# Side-chain substitutions in a minibinder for ribosomal RNA small subunit methyltransferase E

The target was ribosomal RNA small subunit methyltransferase E from Micrococcales.

Target sequence: MSAPLFLVGPGTLADGTTTVHLDGPEGRHAADVQRLNPGEQVLLADGTGRVAVCTVTAVGRGVLDLAVEQLRDEPEPARRLVLVQALAKGDRDLMAVEAATELDVDEVVPWQADRSIVRWKGERGDKARRKWEQTAVAATKQSRRARVPVVGQLAGRAALLERVRAADLAVVLHEEATEPLTALPLPEQGEVLLVVGPEGGITPEELDALAAAGARPVRLGRTVLRTSTAGAAALAALHTLGGWR

Starting minibinder, 70 residues: MKKIEKYKNSDENEIYHYYKLYKYYKENGGSKEAFEKQFDEVWEDEDDSEEERKEMKKYFDKAMEIYDNE

In silico complex, binder last:
């Protein structure tokens, strides 16, 4: 079983760091919930790719003292994978965020699609976005990732089209598309944007606008994928095309 | 010009959004009751603000009223 991973703040894992005092919510989780003991191994990540391999040296109420055995940096990926996920009810969008995080997505962007019955507005919208962030953080720790995926700001059409124009490759999963995702030339580096619509689908007007901005409508397999499944499946396909073994 | 068009670029554009979605549901054989159920399911989390739910319900109901009276 891999060592548990905890997140620490910026600057905690500076070059030359030999000890860390883990407190606050992470310290409470490690000491009081996980009940770690001296001599056990843990991982610390600052969310940006730096990881410390640590040994517990002391345990207090809600705190741990850790000896840093090794500091390492995971390199930034050459391709930055971005999932644009339409809002969905019944926690289906949270399922998509969780799965995408396990599949090493770099950013998830909530999208207010025309056929989404869910709308983010005011305090409820702020709370919903924080739920996406919390889901990404939890999935990062569970999957032992060194980087927490970014949860972007809610995108309307204009913001989404700007992202499409800026990407090195932008694709829209669409069941009626004729071009297979797996036939596309994957760029060696840069941003790859993956757009997944809501349960009710992407409207013709949305598809036309995305295509005019440079997005390529693609299909993945011969079956219809649910909004909660489509992103993860596409990420796995993209990783495979990029040499994932 | 249809009554709904005044909402497209207004502070109450949620009415425009739900009108378009309701129209789509109805044109594809959906019922008003089924659409209402879909909306209610969005708000099943008890931590949601009652004030925000009531405001959004007002927009939702207005949208269906506009469509049904056309």

All structures and changes in binding described here were predicted by computer, not measured in the laboratory.

## Helix 2 and its surroundings

In round 1, the binder substitution Glu14→Leu seemed to hurt predicted binding severely. Glu14, in helix 2, had rested against target Lys121 and formed a salt bridge with it. Leucine, unable to pair with a charge, lay against target Arg119 instead. Binder His17 also lost contact with target Asp114 and its hydrogen bonds to Arg119 and the Ser116 backbone. A new salt bridge from binder Asp45 to target Lys127 apparently could not compensate, and the starting design remained the baseline.

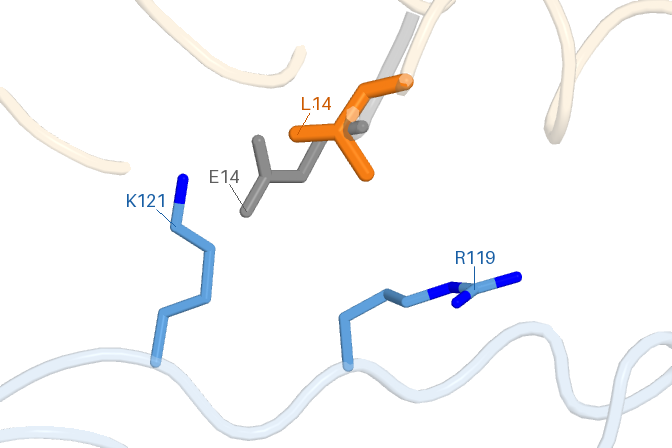
Glu14→Leu, with the old side chain in gray, the new one in orange, and target Arg119 and Lys121 in blue. The close-ups each come from a single predicted structure, whose polar contacts are dashed; some don't hold up in repeat predictions, and the text doesn't count them.

Round 2 combined Tyr18→Ile with Asp45→Tyr, which made the binder far inferior to the baseline in modelled binding. Tyr18 had touched target Ile117 and Arg119 and hydrogen-bonded to the Ile117 backbone, while Asp45, in a binder loop, had paired with target Lys131. The variant could not be placed reliably on the target. Isoleucine lacks the hydroxyl and tyrosine the charge, so either substitution could have been responsible.

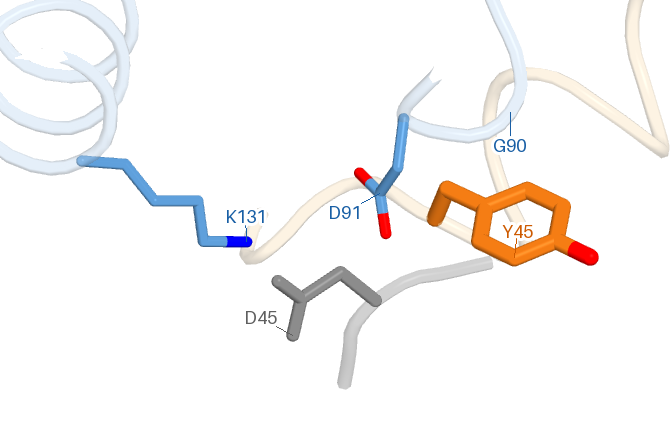
Asp45→Tyr, shown with target Gly90, Asp91 and Lys131.

Round 3 tested His17→Asn. Judged against the baseline, the variant's predicted hold was looser. Asparagine still touched target Arg119, but reproduced neither histidine's hydrogen bonds nor its contact with Asp114. Neighboring binder Tyr18 also let go of target Ile117. Polarity alone seemed insufficient here, perhaps because the reach and shape of the ring mattered.

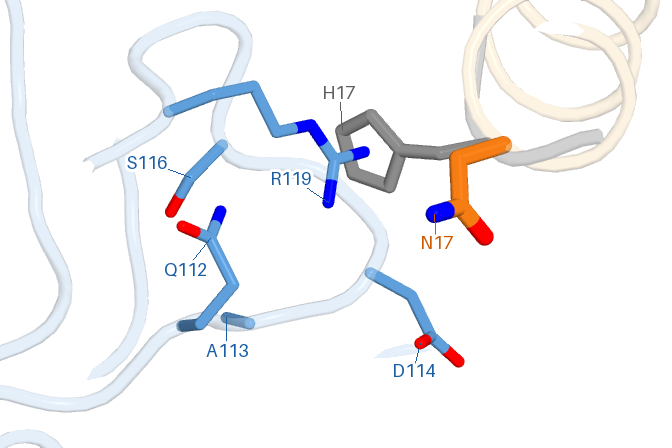
His17→Asn, shown with target Gln112, Ala113, Asp114, Ser116 and Arg119.

For Glu14→Phe with Phe35→Ala, in round 4, the predicted outcome was a large loss of affinity. The pair removed both the charge facing target Lys121 and a ring in binder helix 3 that had leaned on target Ile117. No dependable model of the complex emerged, and the two effects could not be separated.

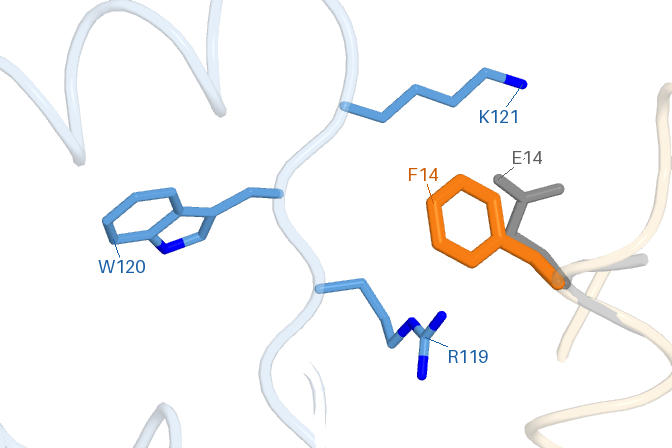
Glu14→Phe, shown with target Arg119, Trp120 and Lys121.

In round 5, Glu14→Trp with Tyr24→Gln appeared to weaken computed binding greatly. The acidic partner of target Lys121 was again missing, as was the helix 2 ring that had lain against target Arg115. The binder's placement was uncertain, so new contacts could not be assigned. None of the substitutions so far was kept.

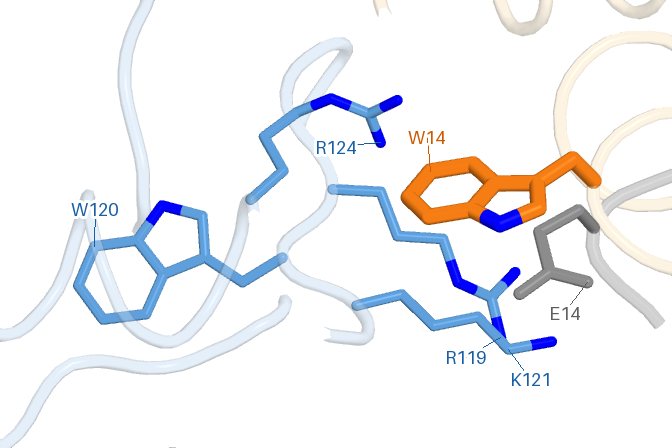
Glu14→Trp, shown with target Arg119, Trp120, Lys121 and Arg124.

## Around target Lys89, Arg119 and Arg124

Round 6 introduced Gln38→Glu and Trp43→Phe in helix 3, leaving the binder on par with the baseline in predicted binding. Glu38 turned a simple contact with target Lys89 into a salt bridge, and Phe43 lay against target Arg124 as tryptophan had. However, binder Val42 lost its contact with Lys89 and its backbone hydrogen bond to Arg124. Gains and losses may have cancelled, and the pair was not retained.

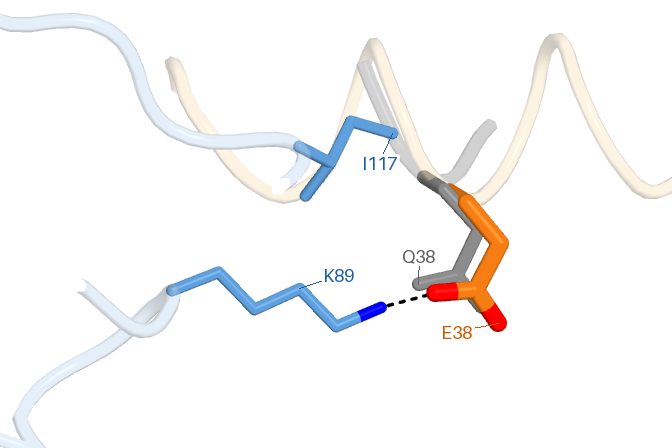
Gln38→Glu, shown with target Lys89 and Ile117.

In round 7, the Val42→Ser variant's modelled hold on the target was firmer than the baseline's. Valine, in helix 3, had touched target Lys89 and Val118. Serine sat against target Ile117 instead and preserved the backbone hydrogen bond to Arg124. A smaller, polar but uncharged side chain may have let the helix settle more comfortably against this target loop. The variant became the baseline.

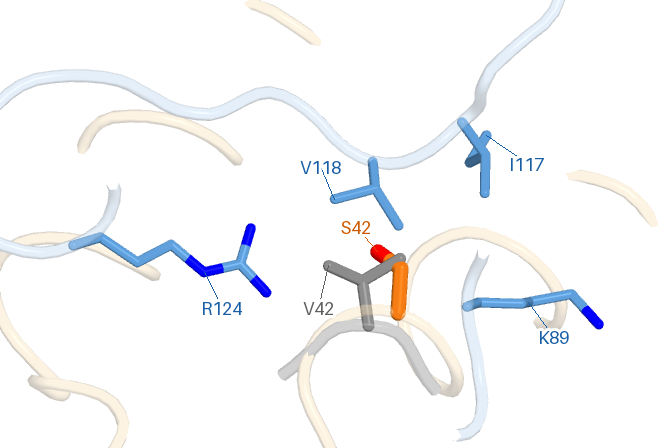
Val42→Ser, shown with target Lys89, Ile117, Val118 and Arg124.

For Asn13→Asp, in round 8, the prediction was essentially no change in affinity. In the new baseline, Asn13 of helix 2 hydrogen-bonded to target Arg119, and aspartate converted this to a salt bridge. Charged groups pay a price for shedding water, which may explain why the ion pair offered no advantage. Asn13 stayed.

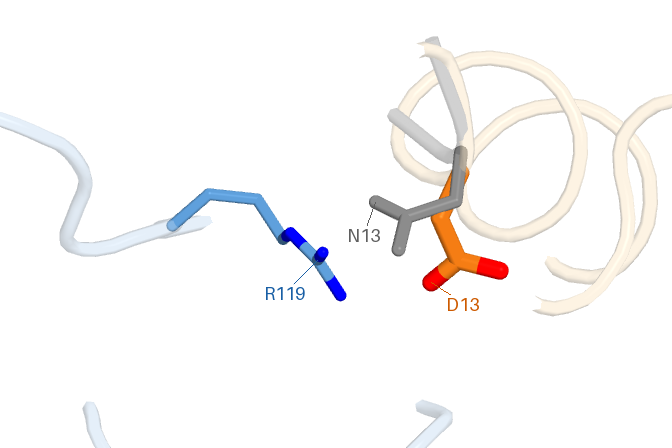
Asn13→Asp, shown with target Arg119.

In round 9, Gln38→Asp with Glu46→Pro seemed to help predicted binding. Gln38 had been hydrogen-bonded to target Lys89, whereas Asp38 formed a salt bridge with it and also touched target Ile117. Binder loop position 46 made no lasting target contact before or after, although proline can stiffen a loop. Neither substitution could be credited alone, particularly as a similar salt bridge had accompanied no net gain in round 6. Both joined Ser42 in the baseline.

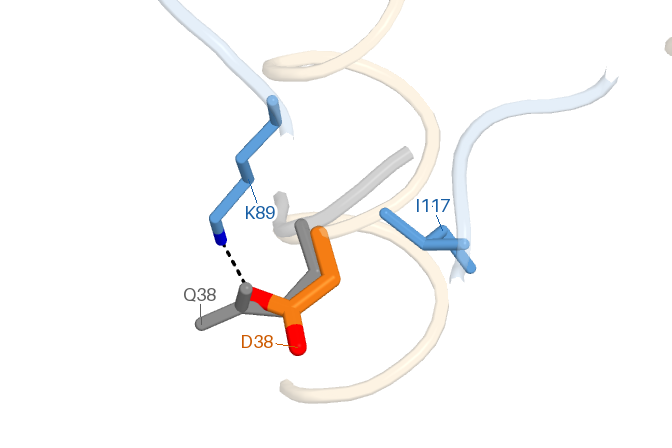
Gln38→Asp, shown with target Lys89 and Ile117.

Round 10 tested Ser42→Asp, which made the binder inferior to the baseline in expected affinity. Aspartate gained a salt bridge to target Arg124 but shifted its packing from Ile117 to Val118. Although other contacts appeared elsewhere, binder Tyr18 lost its interactions with target Ile117 and Arg119. The added charge plausibly cost more in overall fit than it returned, and Ser42 was kept.

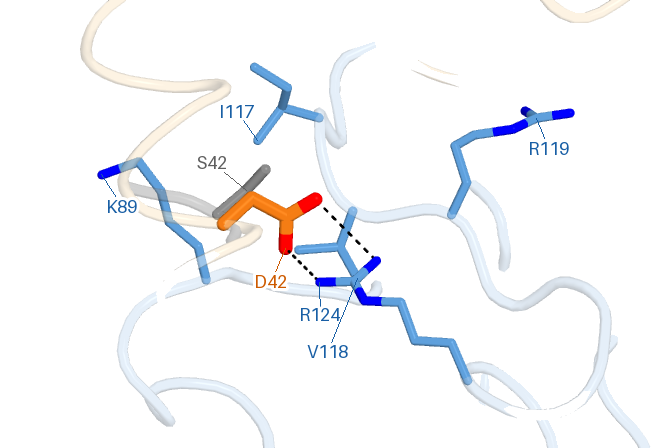
Ser42→Asp, shown with target Lys89, Ile117, Val118, Arg119 and Arg124.

## Along the target loop from Asp114 to Lys121

In round 11, the Glu14→Asp variant's predicted hold was neither firmer nor looser than the baseline's. The shorter acid kept the salt bridge to target Lys121 and added one to Arg119, but no longer packed against the lysine. Set beside the leucine result, this suggested that charge mattered more than length at position 14. The baseline retained glutamate.

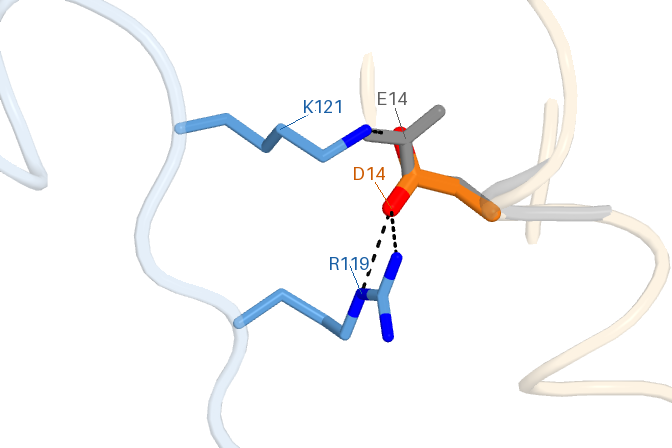
Glu14→Asp, shown with target Arg119 and Lys121.

For Phe35→Ser, in round 12, the computed outcome was a steep loss of affinity. Phenylalanine had offered a broad nonpolar surface to target Ile117, whereas serine made no persistent target contact. The hydrogen bonds from binder Asn13 to target Arg119 and from binder Tyr18 to the Ile117 backbone also vanished. The ring therefore probably helped to position helix 2 as well as covering Ile117, and it remained in the baseline.

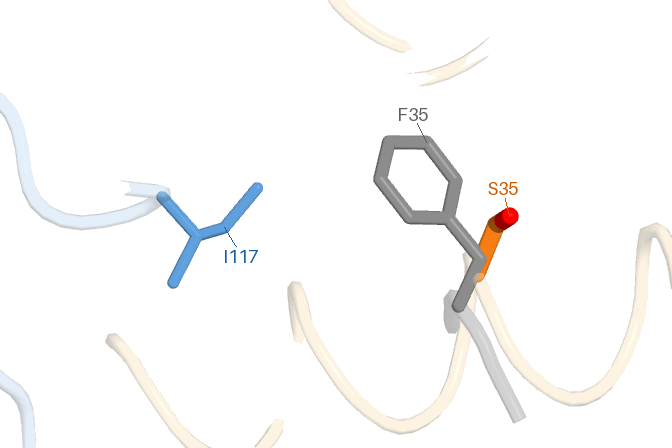
Phe35→Ser, shown with target Ile117.

In round 13, Tyr24→Leu with Tyr59→Gln seemed to damage modelled binding badly. Leu24 still touched target Arg115. Tyr59, in helix 4, had only grazed target Lys121, and glutamine found no regular partner there. Binder His17 lost its contacts with target Asp114 and Ser116, and binder Asn13 its hydrogen bond to Arg119. Either tyrosine might have supported helix 2 indirectly, but the local contacts did not explain so large a loss. The pair was discarded.

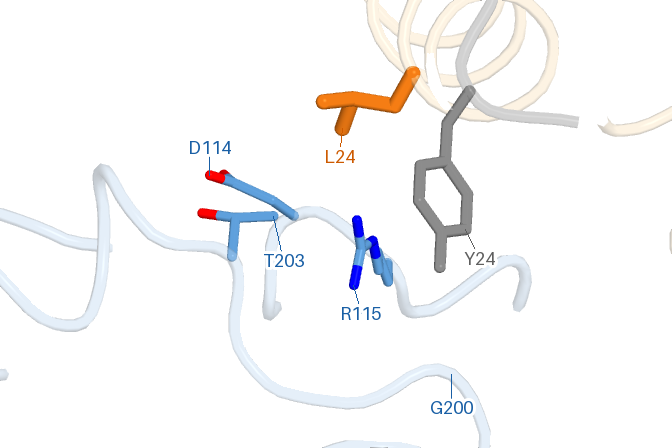
Tyr24→Leu, shown with target Asp114, Arg115, Gly200 and Thr203.

## The binder's periphery and position 14

Round 14 introduced Ala34→Ser, which left expected binding level with the baseline. Neither side chain at this helix 3 position made sustained contact with the target, so the added hydroxyl presumably had little to act on. Alanine was retained.

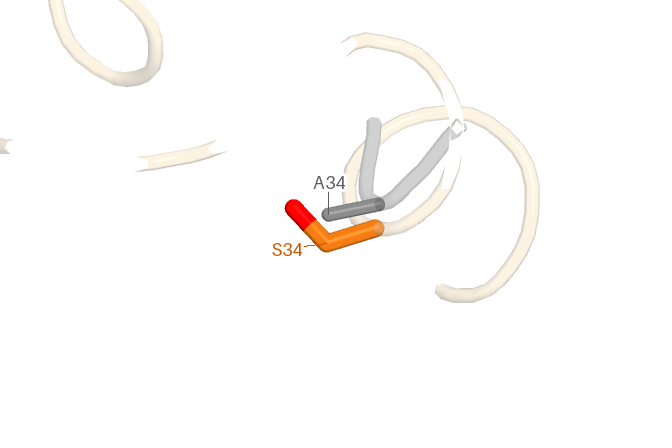
Ala34→Ser, with no target residue near enough to be drawn.

In round 15, Ser10→Thr with Glu14→Asp gave a predicted hold about as firm as the baseline's. Binder loop position 10 had no consistent target contact with either side chain. Asp14 again paired with target Arg119 and Lys121, supporting the view that either acid could serve. Neither substitution was carried forward.

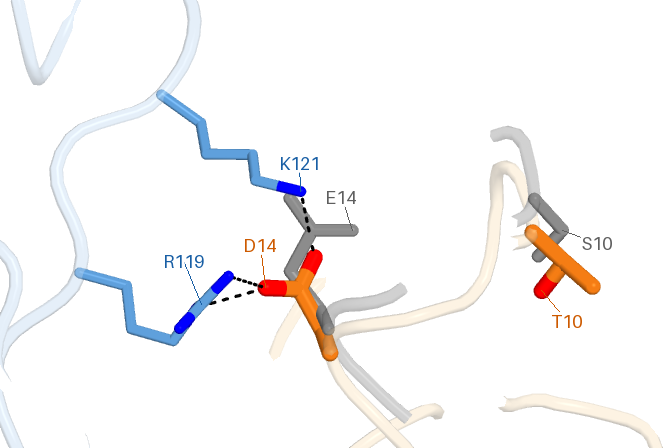
Glu14→Asp and Ser10→Thr, shown with target Arg119 and Lys121.

## The interface as a whole

The best design was that of round 9, carrying Gln38→Asp, Val42→Ser and Glu46→Pro. It was predicted to bind far better than the starting design, and its interface was modelled with confidence.

Final sequence: MKKIEKYKNSDENEIYHYYKLYKYYKENGGSKEAFEKDFDESWEDPDDSEEERKEMKKYFDKAMEIYDNE

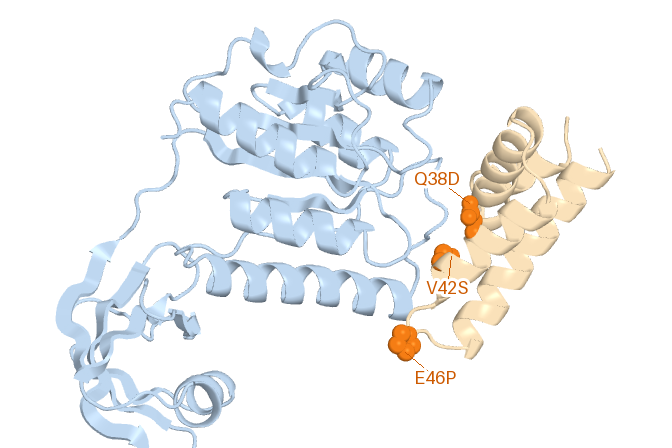
The final complex, with the target in pale blue, the binder in pale orange, and side chains that differ from the start as orange spheres.

The predictions favored a binder that surrounded target Ile117 and met the nearby basic residues with acids. Binder Phe35, Tyr18 and Leu21 supplied the nonpolar packing, with the clearest evidence for a large hydrophobic side chain at position 35. Histidine was preferred to asparagine at position 17, where it hydrogen-bonded to the same target loop. Position 14 favored an acid of either length opposite target Lys121, and position 42 favored small, neutral serine over valine or aspartate. Asp38, facing target Lys89, was favored together with Pro46. Binder Glu41, Asp45, Asp47 and Asp48 provided further salt bridges, though none was tested alone.

The predictions argued against a hydrophobic residue at position 14, a small one at position 35, an acid at position 42, and replacing Tyr24 and Tyr59 together. An extra salt bridge was no guarantee of higher predicted affinity, and variants that disturbed the contacts of binder His17 or Tyr18 consistently fared worse.